Mutational analysis of a minibinder against holo-ACP synthase

The starting design is a 79-residue minibinder that lays two helices across a mostly beta-strand surface of holo-ACP synthase from Pseudomonas aeruginosa. All structures and binding effects described here come from computation, not measurement.

Target sequence: MPESIIKGHGLDIVDVDEFATLFSGEKITFLSRYFTEKELSATPNDQRRFSRLAGRFAAKEATLKALMTAWGDGVSFTDVEILNHSTGAPWVRLHRKLDALAKDKGISEFHISISHTEKLAVASSIAISAS

Starting design: HMSKEEKIEQLEEIIESAEESEEELEDVIEELEEELEEVKGDPEERKPVEKLLKKVREFLKQARAARYIAEKQKERLQQ

The predicted pose of the binder on its target:
């Protein structure tokens, strides 16, 4: 097996109360600017909804940092989709410009870690390639 | 194929990013440790702080590992 080569690292920390204040309310279209339909349907509508969404938000931010690029100019939050394997482990799917960028950098996968409580969400993303 | 110099520059950027993450996490840990001292006599208030502190320390270990790996890869290229 080829040895992994680190291609990027990112971390993001999100205050859950601030996140909930920004994303709370009745406007589903605001959430859809940041999350895909699949991401939203996978998040139960309970009291932990915003801490879970904050975790995905942090994972998107961490992944963008690991790619060493920025939001905007044709790059949106929905271009970083945070999904789960059947085991529950998170993984990332990239779209459009970000998918092309990862391929140009020789990135074969991202290792995502997400944790959240009622107060804080933290995520890390490590971009790696086969040597 | 990236040149040797381009690979080193990329690794230096990774090292810098991990160092910034370590500093941010260390600040959060310090704040949580202060909060833990303020609630030391109340188990109901201590448990959430201890849980969060444990998770934040795990992320600090991850950032340190990323920095270490990038540093070792950089050293290999410079030999």
């Amino acid at each position: 097996m080829p040895e992994s080569i680190i291609k990027g690292h990112g971390l993001d920390i999100v205050d859950v109360d601030e996140f909930a204040t920004l994303f709370s309310g009745e406007k589903i279209t605001f959430l859809s600017r940041y999350f895909t339909e699949k991401e939203l349907s996978a998040t139960p509508n309970d009291q932990r909804r915003f801490s879970r969404l904050a975790g995905r938000f942090a994972a998107k931010e961490a992944t963008l940092k690991a790619l060493m690029t920025a939001w905007g100019d044709g790059v949106s939050f929905t271009d970083v989709e945070i999904l789960n394997h059947s085991t529950g482990a998170p993984w990332v799917r990239l779209h459009r410009k970000l998918d092309a960028l990862a391929k140009d950098k020789g990135i074969s996968e991202f290792h995502i870690s997400i944790s959240h409580t009622e107060k804080l969400a933290v995520a890390s993303s490590i971009a790696i390639s086969a040597s | 194929h990236m040149s040797k110099e381009e690979k080193i520059e990329q690794l230096e950027e990774i090292i810098e990013s991990a160092e910034e993450s370590e500093e941010e996490l260390e600040d959060v840990i310090e704040e949580l440790e202060e909060e833990l001292e303020e609630v030391k006599g109340d188990p109901e208030e201590r448990k959430p702080v201890e849980k969060l502190l444990k998770k934040v320390r795990e992320f600090l270990k991850q950032a340190r590992a990323a920095r270490y790996i990038a540093e070792k890869q950089k050293e290999r290229l410079q030999q």

On helix 1, binder I14, S21 and L25 follow the target strand from I6 to I13, and binder S17 hydrogen-bonds to the backbone of target H9. On helix 2, binder F59 covers the strands around target S113 and V122. Each step mutates the template, meaning the best design so far, and only an improvement replaces it.

Step 1 is F59D/A66G/A70V, all on helix 2, where F59 spans the target sheet, A66 meets target H9 and A70 grazes target I6. The mutant is predicted to bind far more loosely. It has no reliable docked arrangement, probably because aspartate puts a charge where a large nonpolar ring was buried, though glycine may also weaken the helix.

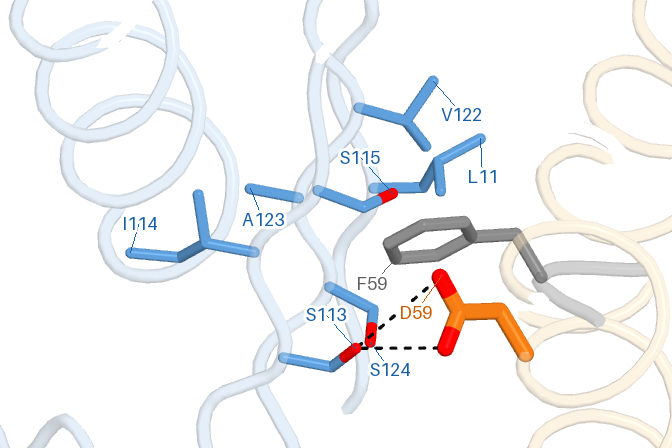
F59D, with the old side chain in gray, the new one in orange, and target residues including L11, S113 and V122 in blue. In every panel, a dashed line is a polar contact in that particular model; only those that persist from model to model count as bonds in the text.

Step 2, A18G/L25I, alters a helix 1 alanine that skims target H9 and a leucine resting on target L11 and I13. The complex is expected to form much less readily, and its geometry becomes uncertain. Both replacements favor a helix less than the originals, which may contribute.

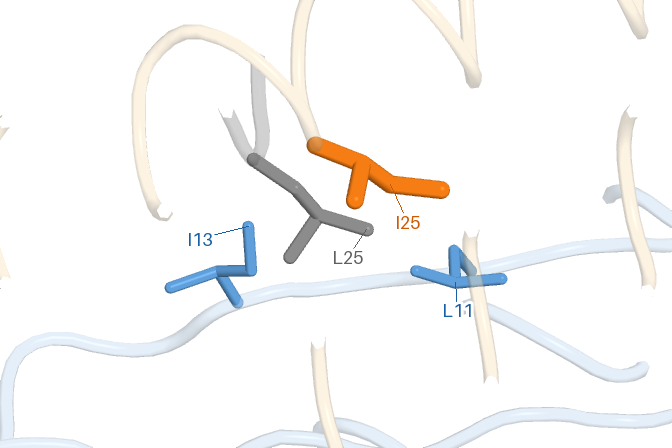
L25I beside target L11 and I13.

Step 3, E13Q/S21N/E24K, changes helix 1 residues that touch target M68, L11 and I13, respectively. As modeled, it appears to impair binding. Q13 keeps its contact and N21 adds a hydrogen bond to target H9, but K24 lies near target K65, and binder L25 and F59 lose some packing. Either charge repulsion or the lost packing could outweigh the new bond.

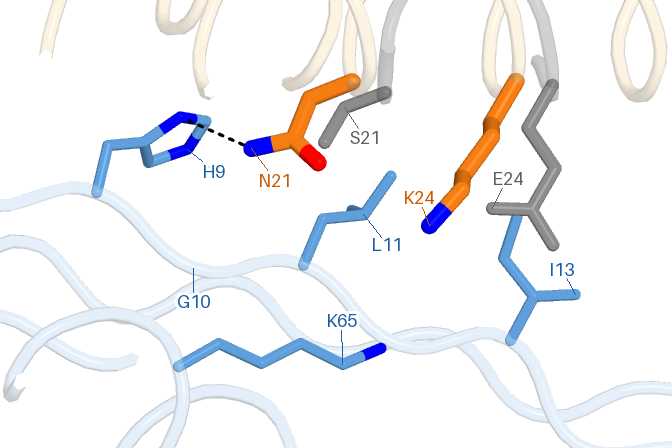
S21N and E24K with target H9, L11, I13 and K65.

Step 4 is I14D/L52I/I69S. Binder I14 nestles among target I6, K7, G8 and M68, while L52 lies on target T117 and L120, and I69 on target I6. The set is predicted to be strongly affinity-reducing. No dependable complex emerges, plausibly because two nonpolar contacts around target I6 turn polar, one of them charged.

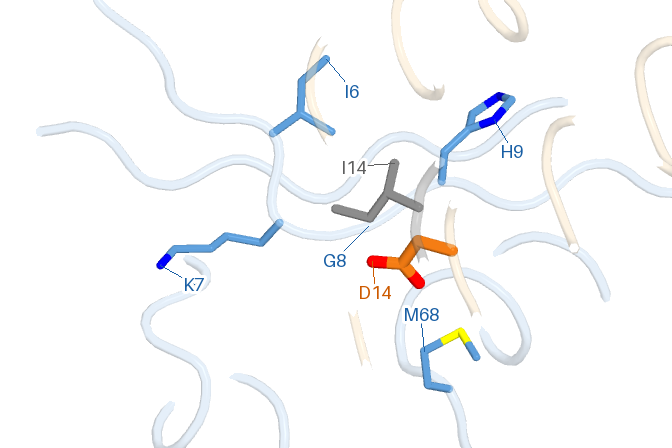
I14D among target I6, K7, G8 and M68.

Step 5, L11Q/L25F/L52P, replaces three binder leucines: the first brushes target I6, the second meets target L11 and I13, and the third meets target T117 and L120. Judged against the template, it confers greatly diminished predicted binding. The binder cannot be placed with confidence. Proline probably disrupts helix 2, although the other mutations may share the blame.

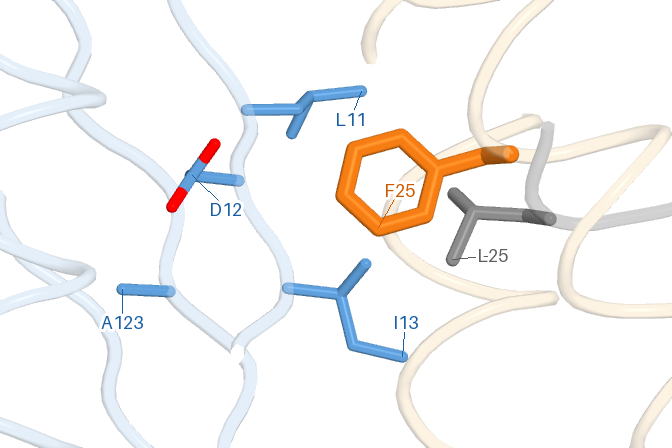
L25F near target L11, D12, I13 and A123.

Step 6, K55T/F59M, changes the lysine against target S115 and the ring at the center of the target sheet. This binder is predicted to hold the target more tightly and becomes the template. T55 still touches target S115, and M59 covers a smaller patch comprising target S113, V122, A123 and S124. Binder L52 gains target S115, while Q62 loses its hydrogen bond to target S124. Flexible methionine may fit the sheet better, but its effect cannot be separated from that of T55.

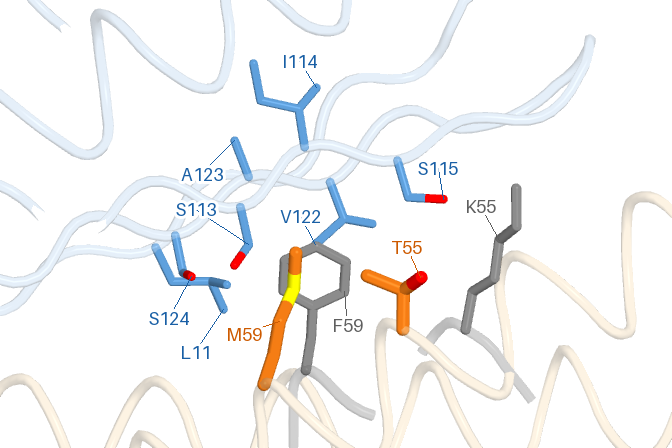
F59M and K55T over target S113, S115, V122 and S124.

Step 7, Q10F/I14V/E24K, combines the well-packed I14 with two marginal residues, Q10 near target M68 and K105, and E24 near target L11 and I13. The modeled complex forms far less readily. F10 reaches target K7 and M68, and K24 meets target L11, but V14 retains only target M68. Valine seems too short to reach the strand at target I6 to G8.

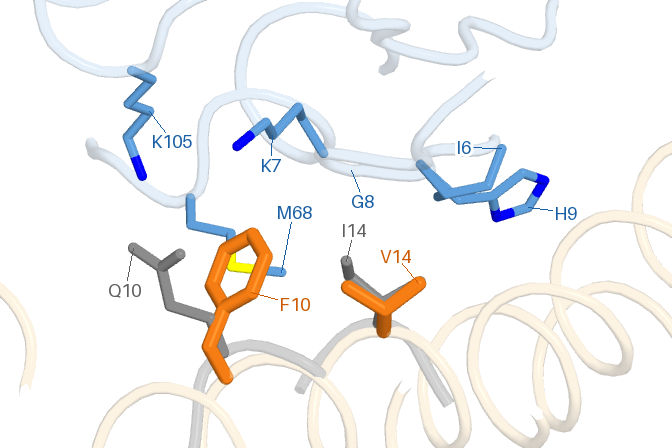
I14V and Q10F with target I6, K7, G8, M68 and K105.

Step 8, E24K/Q73N, pairs that marginal glutamate with a helix 2 glutamine that skims target S4, I5 and I6. In the model, binding appears essentially unaffected, so the template stays. K24 lies along target L11 and I13, and N73 hydrogen-bonds to the backbone of target E3. These gains may be offset by K24 approaching target K65 and binder I69 leaving target I6.

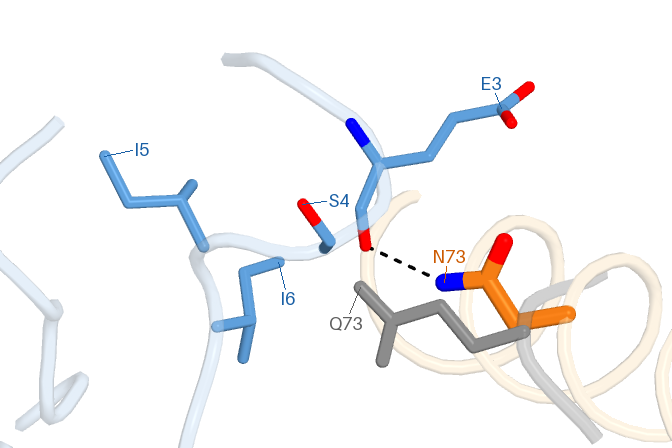
Q73N beside target E3, S4, I5 and I6.

Step 9, Q10F/A18L/Q73N, changes three residues that make only glancing contact, near target M68, H9 and I5, respectively. The prediction classes it as affinity-reducing. F10 settles on target M68 and L18 on target H9, but N73 finds no lasting partner and binder E13 loses target M68. These contacts do not clearly explain the decline.

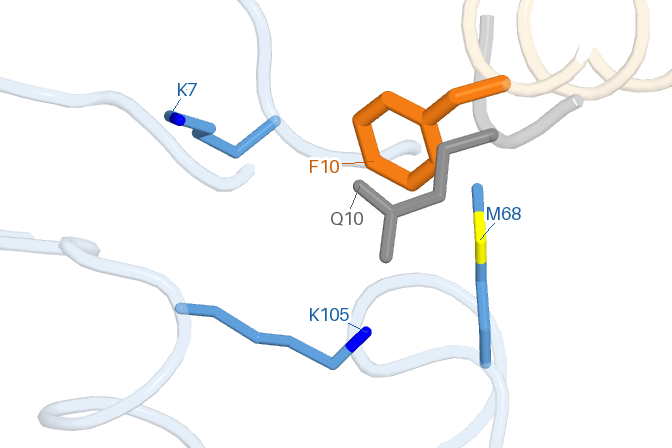
Q10F near target K7, M68 and K105.

Step 10 is A18L/S21N/E58Q. Binder A18 scarcely reaches target H9, S21 touches target L11, and E58 has no persistent contact. Relative to the template, the set confers improved predicted binding and is carried forward. L18 and N21 both press against target H9, N21 also hydrogen-bonds to it, and binder E24 and V56 gain packing. Enclosing the histidine is a plausible cause, but A18L and S21N each appeared earlier in a losing set, so any benefit depends on the accompanying mutations.

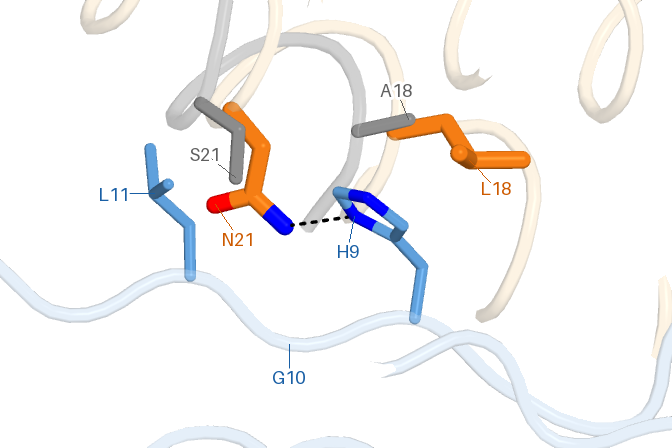
S21N and A18L with target H9, G10 and L11.

Step 11, L18M/M59V, alters the leucine on target H9 and the methionine on target S113 and V122 to S124. The mutant is expected to bind much more loosely. M18 keeps the histidine contact, whereas V59 only grazes target S113 and S124, and binder V56 and A66 lose packing. A short, branched residue at position 59 probably leaves the center underfilled.

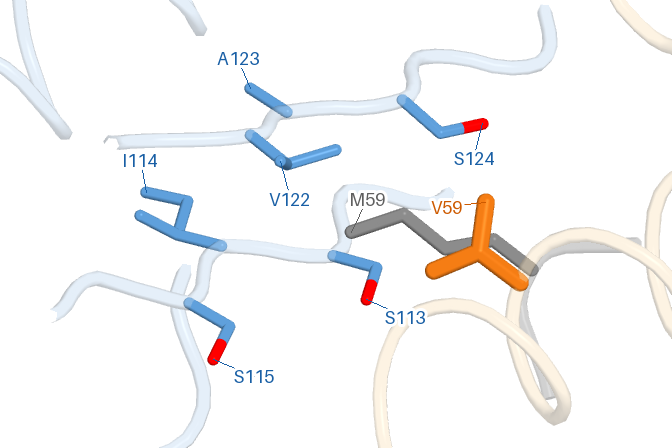
M59V over target S113, V122, A123 and S124.

Step 12 is S17L/L52F/Q73Y. Binder S17 and Q73 hydrogen-bond to the backbone of target H9 and S4, respectively, and L52 lies on target S115, T117, L120 and V122. The complex is predicted to form far less readily. F52 adds target H116 and Y73 rests on target P2 to S4, but both hydrogen bonds vanish and binder I14 loses part of its packing. The added bulk apparently cannot replace those interactions.

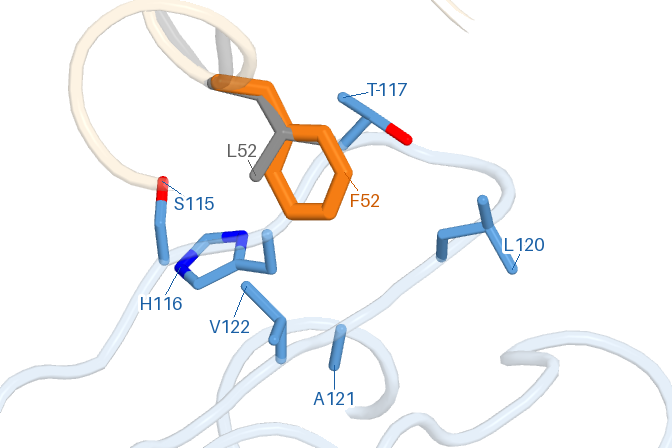
L52F with target S115, H116, T117, L120 and V122.

Step 13, I14L/L52M, changes the isoleucine between target I6 and M68 and the leucine near target T117. It appears to leave modeled binding about the same and is not retained. L14 keeps only target I6 and G8, M52 adds target H116, and binder Q73 loses its contacts. Both sites seem to tolerate nonpolar residues of similar size, though opposing effects could be canceling.

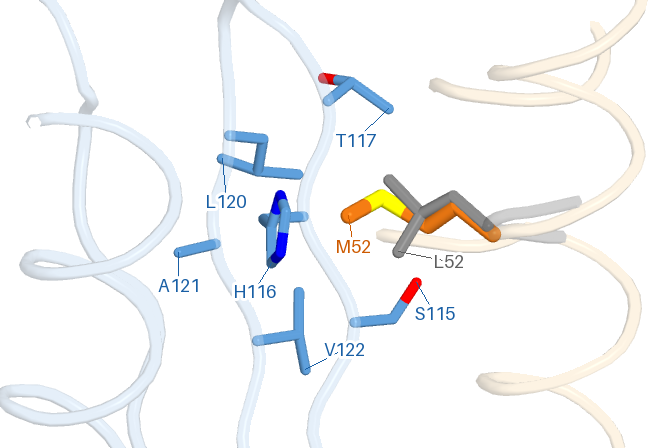
L52M with target S115, H116, T117, L120 and V122.

Step 14 is V28I/Q62R/I69V. Binder V28 skims target I13, Q62 lightly contacts target S113, S124 and I126, and I69 rests on target I6. Compared with the template, computed binding is sharply diminished. I28 sits more fully on target I13, V69 keeps target I6, and R62 only brushes target I126. The contacts explain little, although arginine may be hard to accommodate so near the center.

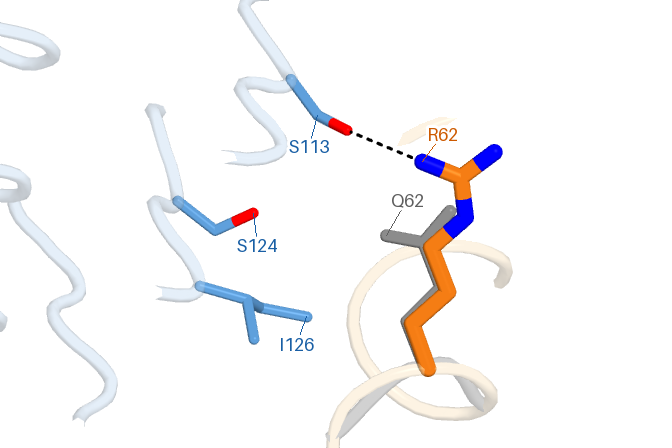
Q62R near target S113, S124 and I126.

Step 15, A66I/Q73Y, enlarges the alanine on target I6 and the glutamine that engages target S4 and I5. The resulting binder is predicted to attach more loosely. I66 shifts to target I126 and Y73 to target E3, the backbone hydrogen bond is lost, and binder I14 leaves target I6 and G8. Larger side chains may lift this end of the binder from the strand.

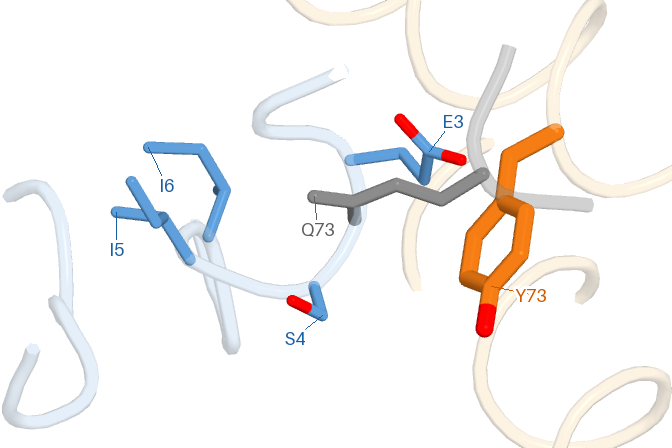
Q73Y beside target E3, S4, I5 and I6.

Step 16 is E24K/V39A/T55D. Binder E24 lies on target L11 and I13, V39 sits in a loop without steady target contact, and T55 touches target S115. The complex is expected to form more readily, and all three mutations enter the template. D55 adds a hydrogen bond to target S115, K24 keeps target L11, and binder M59 trades target A123 for I114. The new bond is the likeliest contributor, since no earlier set containing E24K improved, but it is not tested alone.

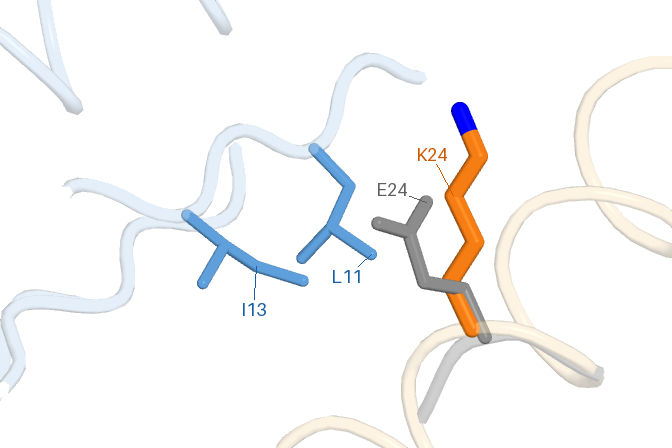
E24K beside target L11 and I13.

Step 17, L25R/D55H/Q73S, replaces the leucine on target L11 and the hydrogen-bond partners of target S115 and S4. As modeled, it severely impairs binding, and no credible bound structure results. A charge against the nonpolar target L11 is a likely cause, perhaps compounded by disruption of the two bonds.

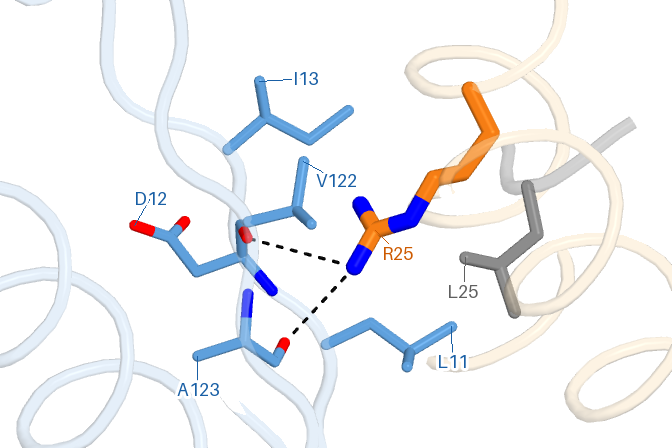
L25R near target L11, D12, I13 and V122.

The best design is the template from step 16, which carries A18L/S21N/E24K/V39A/K55D/E58Q/F59M relative to the start. It is predicted to bind far better than the starting design, with a confidently modeled interface.

Final design: HMSKEEKIEQLEEIIESLEENEEKLEDVIEELEEELEEAKGDPEERKPVEKLLKDVRQMLKQARAARYIAEKQKERLQQ

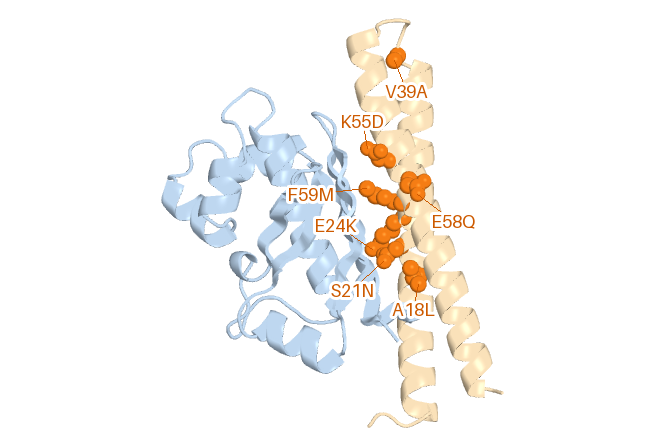
The final complex, with the target in pale blue, the binder in pale orange and side chains that differ from the start as orange spheres.

The predictions favor medium to large nonpolar side chains along the target strands: isoleucine or leucine at binder position 14 against target I6 and G8, leucine at 25 against target L11, leucine or methionine at 52 near target L120, and methionine at 59 over target S113 and V122. Around these they favor compact polar partners. Binder S17 and N21 hydrogen-bond to target H9 with L18 alongside, D55 bonds to target S115, Q62 to target S113, and Q73 to the backbone of target S4, while R76 forms a salt bridge with target E3.

Because every step combines mutations, preferences at single positions remain inferences. With that limit, the predictions argue against charge at binder positions 14, 25 and 59, valine at 14 or 59, bulky replacements at 17, 62, 66 and 73, and glycine or proline within the helices.